The starting design was a 124-residue nanobody directed at a bacterial DUF4440 domain-containing protein.

Target sequence: MSLKDISAVNRQFEQAVRDADMDLLASLYTSDAIALPPDGPVVRGRSGIKQMWTAITQQAGLTDVRLHTLDYEQSSRTGCEVGEATLTLSGGTAVVKYVVAWKRSKGVWRLHRDIWNTKGA

Starting design: QVQLVESGGGLVQAGGSLRLSCAASRRTIYGYAIAWFRQAPGKEREFVAKIVNFINYTTYGDSVKGRFTISRDNAEYLVYLQMDSLKPEDTAVYYCAATKGRIDDSSGDPDAYWGQGTQVTVSS

Backbone model:
């Protein structure tokens, strides 16, 4: 049931990547969202998150992402997703494993905390 | 604006190892892809390795795959190039470069920022 709510947003995330629409992509996060990329600084807010995804797109040639939810738990206003993302890049593919803390506000689910690292071998 | 300082070059025997360092500001390390290029006398500049921030994605030139490893120490604002199994044909000036645009693995980004370079000489 509850997975359906974040699945719709994850499909929008994937489409925003395909369209290189970094404004849409950032709007899927809360205004005070935090991203925690591996070995990097804390990325704060939609502006920082937009800059981060723009950099990934430009520097690695990101053209597609596929999000696969492995586990999900939700209350009325928050959710915790564990998943894997397959990124299509100019040099090949990369797979990351992630946790996203979801938040619902005014009926809308958005990414609130986003952490990932490389899946590895 | 962007300043990059290479270090760690020197003379090494064939089959040996050497680690190059690229020092940059915090903003450069996190805001740019960092790449290594090399240029031997009389030859065009050759792509060696690249590391992309935020996803730790790395790519390598065909001539160095399996022998060279690029890595990042974000706490010290350093990017390393570990060079193993060195050959005389690896002799070149090695350059660190920073770019916000895509660098093709076979050529440099004309808008990239470049360090001064460090000489690596591999004796037979």
């Amino acid at each position: 049931m509850s997975l359906k709510d974040i699945s719709a947003v994850n499909r929008q995330f994937e489409q925003a990547v395909r369209d290189a629409d970094m404004d849409l992509l950032a709007s899927l996060y809360t205004s005070d969202a935090i991203a925690l990329p591996p070995d990097g600084p804390v990325v704060r807010g939609r502006s920082g998150i937009k800059q981060m995804w723009t950099a990934i797109t430009q520097q690695a040639g990101l053209t597609d992402v596929r999000l696969h939810t492995l586990d999900y738990e939700q209350s009325s206003r928050t959710g915790c997703e564990v998943g894997e993302a397959t990124l299509t890049l100019s040099g090949g593919t990369a797979v990351v494993k992630y946790v996203v803390a979801w938040k619902r506000s005014k009926g809308v689910w958005r990414l609130h905390r986003d952490i990932w690292n490389t899946k590895g071998a | 604006q962007v300043q990059l300082v290479e270090s760690g070059g020197g003379l090494v025997q064939a089959g040996g190892s050497l680690r190059l360092s690229c020092a940059a500001s915090r903003r450069t390390i996190y805001g740019y892809a960092i790449a290594w290029f090399r240029q031997a006398p009389g030859k065009e500049r050759e792509f060696v390795a690249k590391i992309v921030n935020f996803i730790n994605y790395t790519t390598y030139g065909d001539s160095v795959k399996g022998r060279f490893t690029i890595s990042r120490d974000n706490a010290e604002y350093l990017v390393y190039l570990q060079m193993d199994s060195l050959k005389p044909e690896d002799t070149a000036v090695y350059y660190c470069a920073a770019t916000k645009g895509r660098i093709d693995d076979s050529s440099g980004d004309p808008d990239a920022y470049w360090g001064q370079g460090t000489q690596v000489t591999v004796s037979s």

Every structure and binding outcome here came from computation, and none from measurement. Residues are numbered sequentially along each chain, not by an antibody scheme.

The binder sat mainly on its CDR2 loop. There, Phe54 lay against target Pro37, Met52, Ala55 and Ile56, with a backbone hydrogen bond to target Trp116. Binder Ile55 met target Ile56, Leu87 and Leu89, and binder Tyr57 reached target Leu89, Gly91 and Gly92. Binder Ala33, Lys50 and Val52 gathered around Gln59 on a target helix. Along a target loop, binder Tyr30 rested on Gly40 and Pro41, while binder Asn56 and the framework residue Asn74 hydrogen-bonded to target Asp39.

In round 1, swapping binder valine 52 to tryptophan was predicted to reduce affinity sharply. The valine had fitted against target Gln59 and Ala60, and with tryptophan no reliable pose emerged. The large indole ring probably could not be accommodated so close to the helix. The starting design remained the running best.

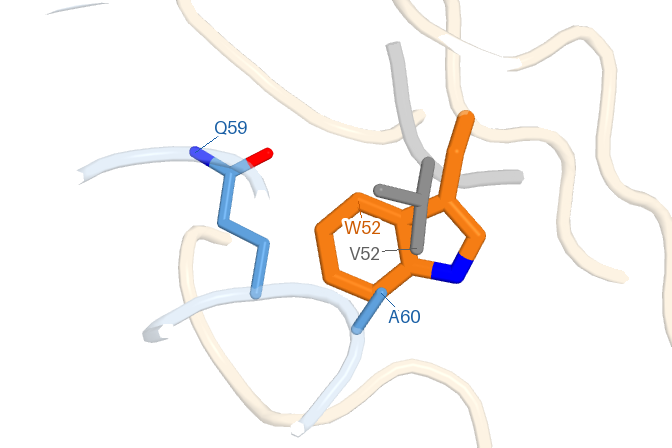
Binder valine 52 to tryptophan, with the old side chain in gray, the new one in orange, and target Gln59 and Ala60 in blue. Only one of the repeated predictions is pictured each time, with dashes for its possible hydrogen bonds; the text goes by what most predictions agree on, which may be fewer bonds.

In round 2, the asparagine 53 to isoleucine form of the binder was modelled to grip the target about as tightly as the running best. This CDR2 residue went from grazing target Ile56 and Gln59 to grazing Pro38. Binder Phe54 gained contact with target Pro41 but lost its bond to Trp116, and binder Ile55 left the two target leucines. The rearrangement brought no net benefit, and the swap was not kept.

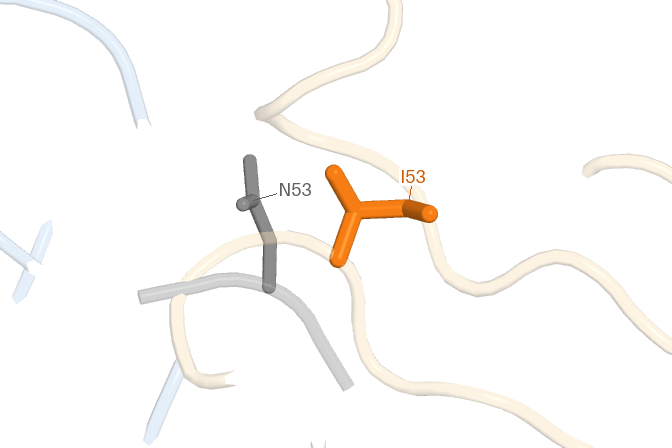
Binder asparagine 53 to isoleucine, with no target residue near enough to be drawn.

Round 3 swapped lysine 100 to serine in CDR3, leaving an about equally good binder by prediction. Both residues only brushed target Gln58 and Gln59, which suggested that the long, positively charged side chain contributed little. Lysine stayed.

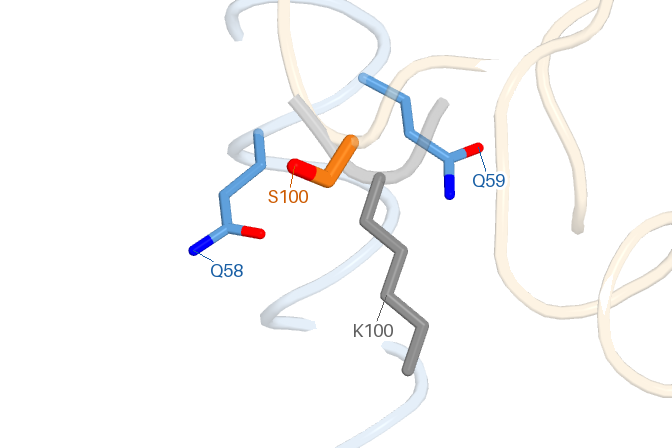
Binder lysine 100 to serine, beside target Gln58 and Gln59.

With binder threonine 99 swapped to serine in round 4, predicted affinity increased. Either residue made only glancing contact with target Gln59, so the contacts did not explain the gain. Threonine branches right next to the backbone, and removing that branch may have let CDR3 settle more comfortably. Ser99 was carried forward in the new running best.

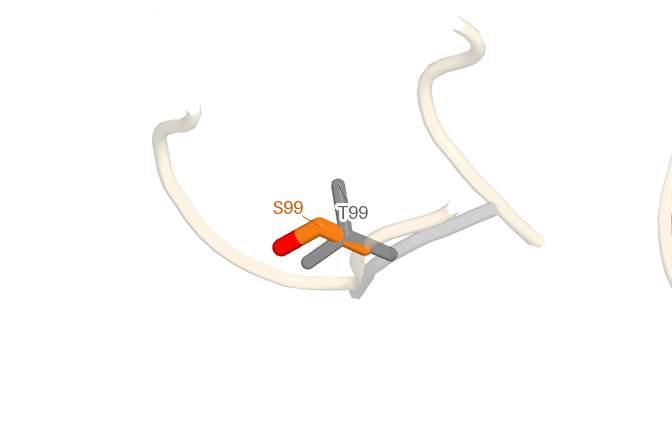
Binder threonine 99 to serine, with no target residue within drawing distance.

Round 5 evaluated binder phenylalanine 54 to threonine, which was computed to bind more weakly than the running best. Threonine kept the backbone bond to target Trp116 and the contact with Ile56, but gave up Pro37, Met52 and Ala55. Binder Tyr57 also lost its packing against target Gly91 and its bond to Gly92. A small polar residue appeared to cover this largely nonpolar patch poorly in this setting, and Phe54 was retained.

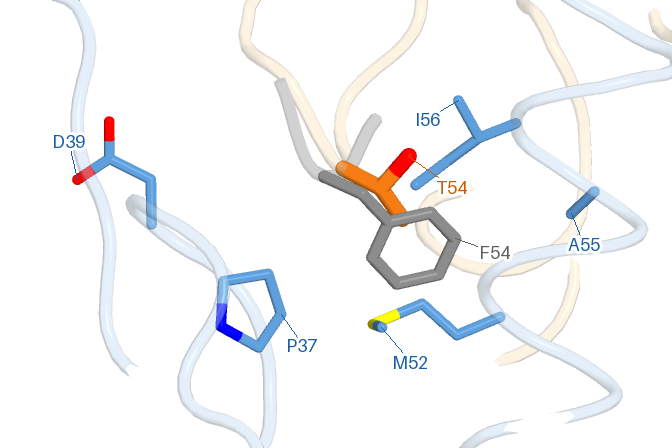
Binder phenylalanine 54 to threonine, among target Pro37, Asp39, Met52, Ala55 and Ile56.

Round 6 combined four binder swaps: alanine 33 to asparagine, lysine 50 to glutamine, tyrosine 57 to methionine and lysine 100 to tyrosine. Incorporating them was predicted to reduce affinity greatly. Previously, Ala33 and Lys50 had hydrogen-bonded to target Gln59, and Tyr57 to the backbone of target Gly91 and Gly92, while Lys100 was peripheral. The variant could not be placed with confidence. Methionine lacks tyrosine's hydroxyl, and disturbing two anchoring regions at once may have been too much, but no single swap could be blamed. All were dropped.

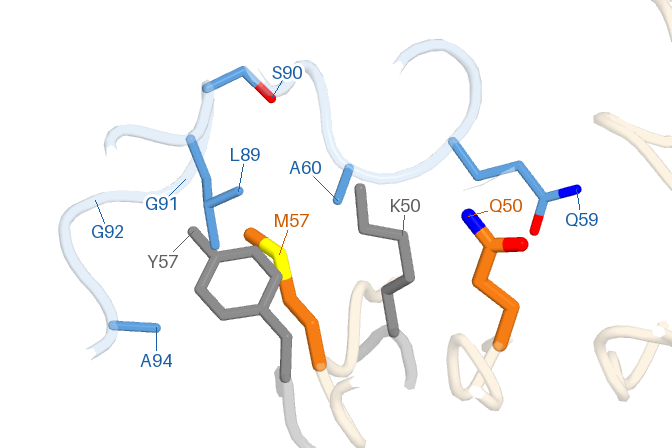
Binder tyrosine 57 to methionine and lysine 50 to glutamine, with target Gln59, Ala60, Leu89, Ser90, Gly91, Gly92 and Ala94.

In round 7, the phenylalanine 54 to valine form was expected to hold the target about as tightly as the running best. Valine only skimmed the patch that the ring had covered, and the bond to target Trp116 disappeared. Binder Ile55 and Tyr57 lost some packing too, while binder Arg72 gained packing and a hydrogen bond with target Asp39. That new contact may have compensated, or nonpolar valine may have suited the patch better than the similarly sized threonine. The running best was unchanged.

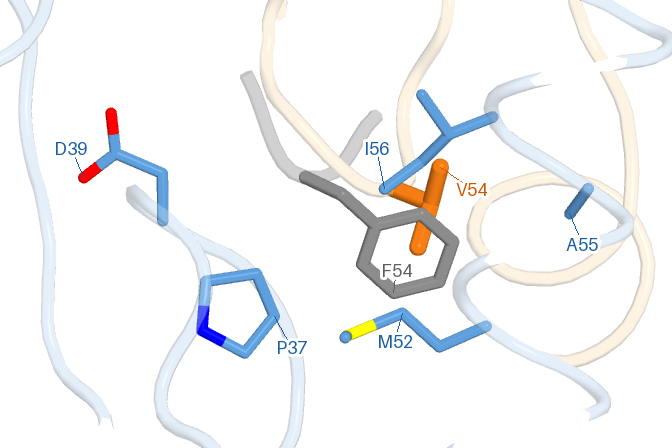
Binder phenylalanine 54 to valine, among target Pro37, Asp39, Met52, Ala55 and Ile56.

Round 8 swapped threonine 59 to glutamine in the binder's CDR2, leaving it a stronger binder by prediction. The threonine had made no consistent contact, whereas the longer glutamine just reached target Ser90 and Gly91. Extra polar reach toward that edge may have helped, although so light a touch was thin evidence. The swap joined Ser99 in the running best.

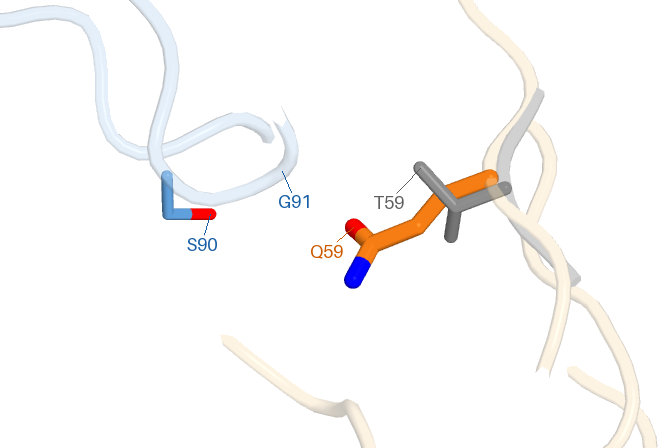
Binder threonine 59 to glutamine, near target Ser90 and Gly91.

When binder phenylalanine 54 to threonine was tried on this updated design in round 9, predicted affinity decreased. Threonine again kept target Ile56 and Trp116 while losing Pro37, Met52 and Ala55. Target Asp39 gained packing from binder Tyr30 and a salt bridge with binder Arg72, but lost its hydrogen bond with binder Asn56. These additions apparently did not make up for the losses, and the swap was set aside.

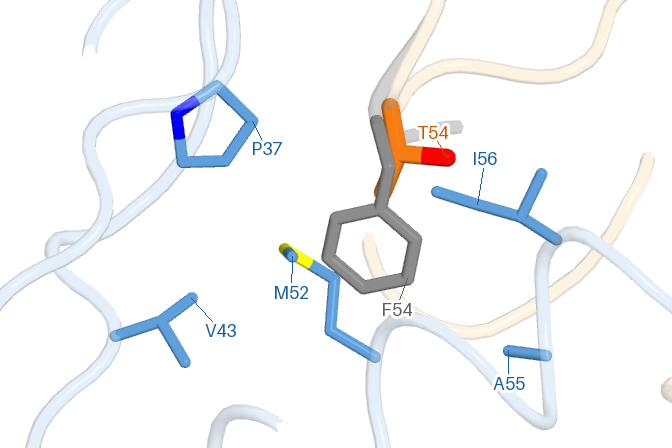
Binder phenylalanine 54 to threonine, among target Pro37, Val43, Met52, Ala55 and Ile56.

Round 10 evaluated binder threonine 28 to serine, phenylalanine 54 to threonine, asparagine 56 to glycine and serine 99 to phenylalanine together. This design was computed to bind more strongly than the running best. Position 28 had no lasting contact before or after, and Thr54 showed the same reduced footprint as earlier. Gly56 gave up asparagine's contacts with target Pro38 and Asp39 and lightly touched Thr118, while Phe99 made a backbone hydrogen bond to target Gln59.

Elsewhere, binder Tyr30 spread onto target Pro37 and Pro38 and hydrogen-bonded to the Pro38 backbone. Backbone bonds from binder Ala33 to target Gln59 and from binder Arg102 to target Gln58 were lost. Smaller residues at 54 and 56 may have made room for Tyr30, which would explain how a swap that hurt alone was tolerated here. No individual swap could take the credit, and all four were carried forward.

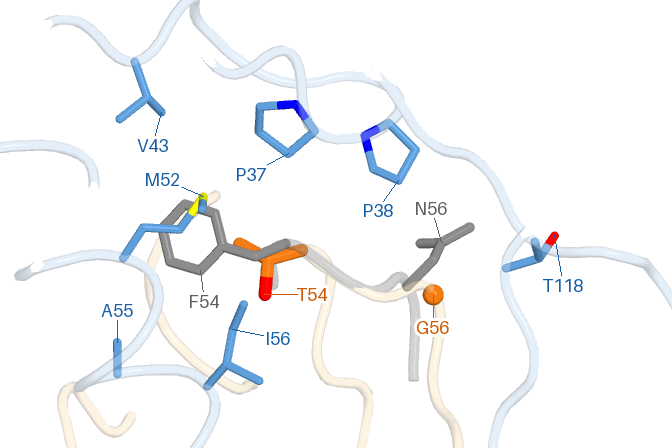
Binder phenylalanine 54 to threonine and asparagine 56 to glycine, with target Pro37, Pro38, Val43, Met52, Ala55, Ile56 and Thr118.

In round 11, incorporating glycine 101 to arginine in the binder's CDR3 was predicted to reduce affinity. Glycine had sat lightly beside target Gln58 and Gln59, and arginine packed against Gln58. Since added contact did not help, the loop may have depended on glycine's small size or backbone freedom. Gly101 stayed.

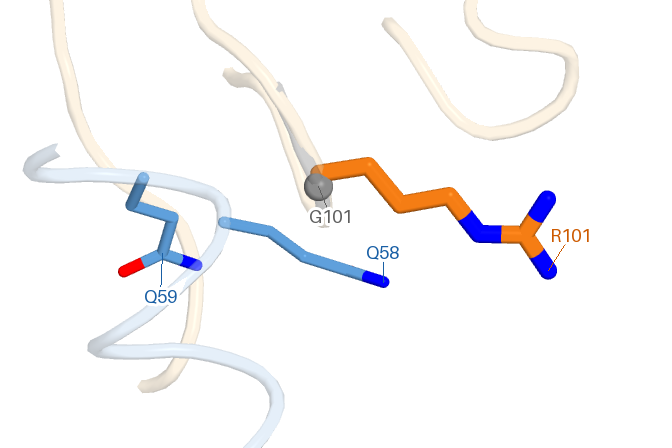
Binder glycine 101 to arginine, beside target Gln58 and Gln59.

In round 12, the alanine 33 to serine form of the binder was modelled to grip far less tightly. Serine preserved this CDR1 residue's packing against target Gln59 and added a hydrogen bond to it. However, binder Tyr30 lost its hold on target Pro37 and Pro38, including the backbone bond, and binder Thr54 picked up Pro37. The extra hydroxyl probably shifted CDR1, costing more at Tyr30 than it gained locally. The swap was discarded.

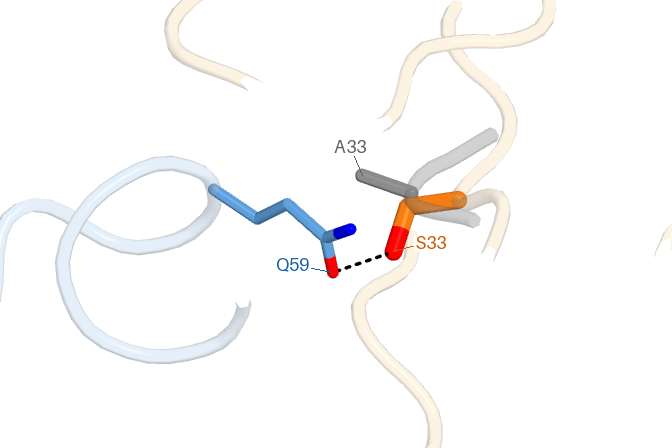
Binder alanine 33 to serine, beside target Gln59.

Round 13 swapped binder glycine 101 to histidine, leaving a weaker binder by prediction. Where glycine had hardly engaged the target, histidine both packed against and hydrogen-bonded to Gln58, but binder Ile55 lost contact with target Leu87. A side chain here may have strained the loop or nudged the binder out of position. The running best stood.

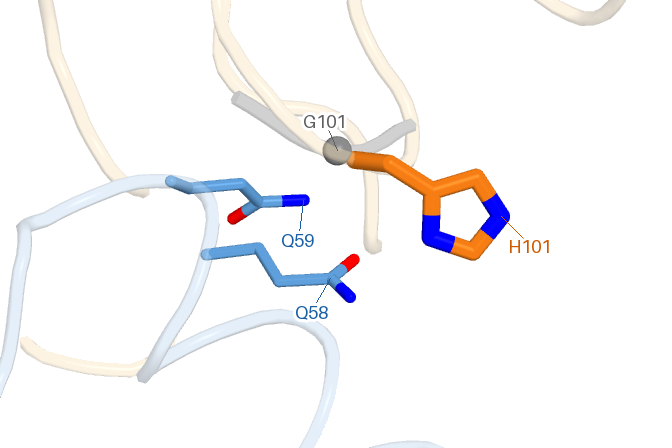
Binder glycine 101 to histidine, beside target Gln58 and Gln59.

With binder phenylalanine 99 swapped to threonine in round 14, expected affinity decreased. The backbone hydrogen bond to target Gln59 gave way to a faint contact. Threonine had now fared worse than both small serine and large phenylalanine, which pointed to its branching and the resulting backbone shape more than to size. Phe99 was kept.

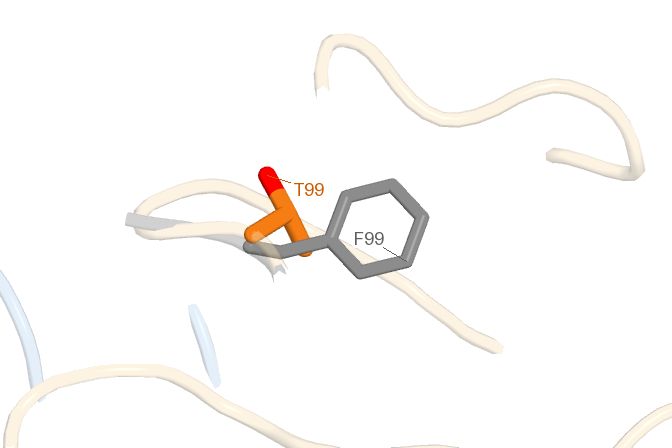
Binder phenylalanine 99 to threonine, with no target residue close enough to show.

Round 15 evaluated tyrosine 32 to serine in the binder's CDR1, and the variant was computed to bind far more weakly than the running best. Neither residue did more than graze target Gln59. Yet, as in round 12, binder Tyr30 came away from target Pro37 and Pro38 while binder Thr54 gained Pro37. The Tyr32 ring probably supported the loop that positioned Tyr30, and it was retained.

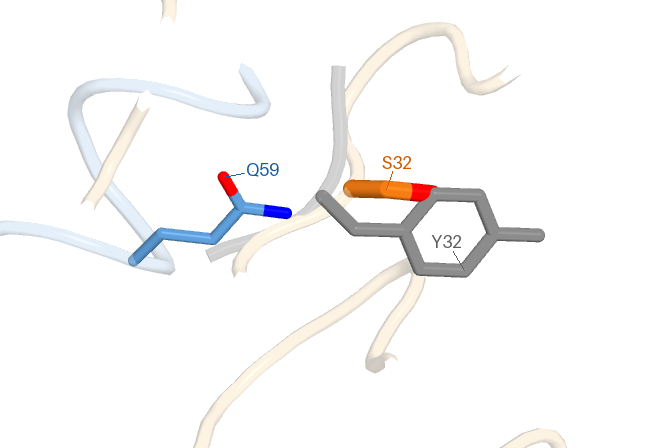
Binder tyrosine 32 to serine, near target Gln59.

Round 16 combined binder tyrosine 30 to asparagine, tyrosine 32 to isoleucine, isoleucine 55 to tryptophan and phenylalanine 99 to leucine. Incorporating them was predicted to cut affinity severely, and no dependable pose was found. Tyr30 had covered the target loop from Pro37 to Pro41, Ile55 had nestled against target Ile56, Leu87 and Leu89, and Tyr32 and Phe99 had lain by target Gln59. Loss of the CDR1 rings and crowding by tryptophan were both plausible causes, but could not be separated. None of the swaps was kept.

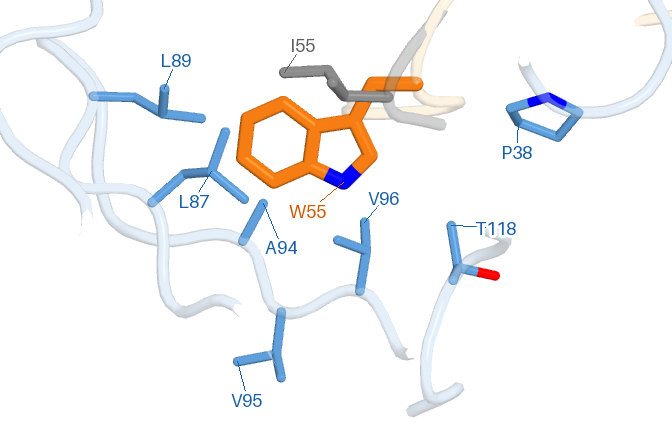
Binder isoleucine 55 to tryptophan, laid onto the earlier design's pose, with target Pro38, Leu87, Leu89, Ala94, Val95, Val96 and Thr118.

In round 17, the glycine 101 to glutamate form of the binder was modelled to hold the target much less tightly. Like glycine, glutamate only brushed target Gln58 and Gln59, but binder Phe99 lost its backbone bond to target Gln59. Positive, aromatic and negative replacements had all done worse, so loss of glycine's compactness or flexibility was the likeliest shared cause. The swap was dropped.

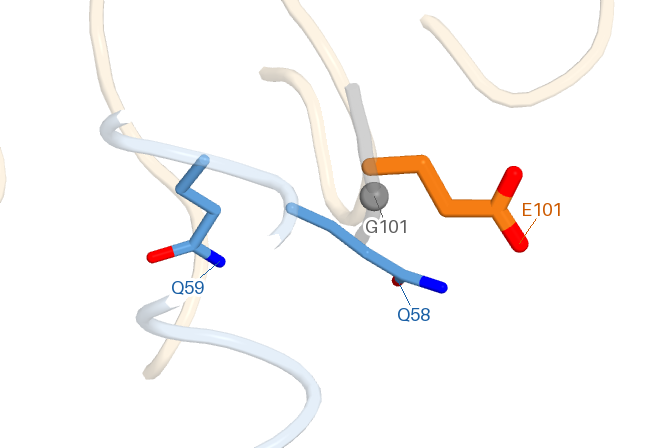
Binder glycine 101 to glutamate, beside target Gln58 and Gln59.

The best design overall was the one from round 10, which had a confidently modelled interface and was predicted to bind far better than the start. Its net swaps were threonine 28 to serine, phenylalanine 54 to threonine, asparagine 56 to glycine, threonine 59 to glutamine and threonine 99 to phenylalanine.

Final design: QVQLVESGGGLVQAGGSLRLSCAASRRSIYGYAIAWFRQAPGKEREFVAKIVNTIGYTQYGDSVKGRFTISRDNAEYLVYLQMDSLKPEDTAVYYCAAFKGRIDDSSGDPDAYWGQGTQVTVSS

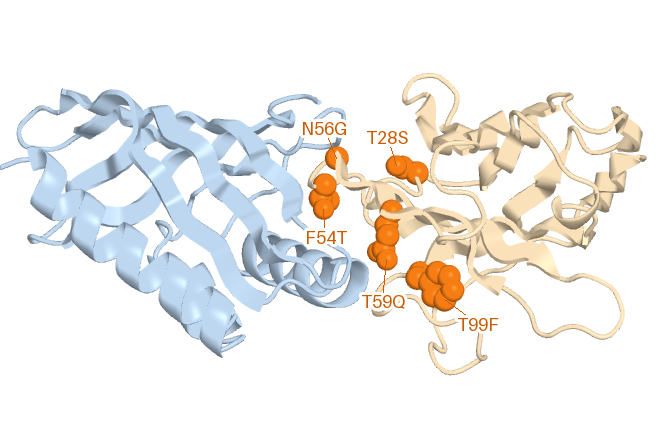
The whole final complex, with the target in pale blue, the binder in pale orange, and side chains that differ from the start as orange spheres.

Taken together, the predictions favored a binder that held three parts of this target. On the target loop from Pro37 to Pro41, they favored binder Tyr30, with a ring for packing and a hydroxyl for hydrogen bonding, apparently supported by an aromatic residue at 32 and a small alanine at 33. Binder Asn74 added a bond to target Asp39. Around target Gln59, the favored design placed compact Ala33 and Val52, a hydrogen bond from Lys50, and backbone bonds from Gly31, Phe99 and Lys100. On the nonpolar surface of target Ile56, Leu87 and Leu89 it placed aliphatic Ile55, with binder Tyr57 bonding to the neighboring target glycines.

The predictions also favored glutamine over threonine at binder position 59, and glycine at 101. Position 54 accepted phenylalanine or valine, while threonine appeared in an improved design only alongside other swaps, including glycine at 56. They argued against tryptophan at binder position 52, serine at 32 or 33, threonine at 99 and every side chain tried at 101. Above all, they favored preserving the set of the binder's loops, since an added hydrogen bond did not pay in rounds 12 and 13, where packing was lost elsewhere.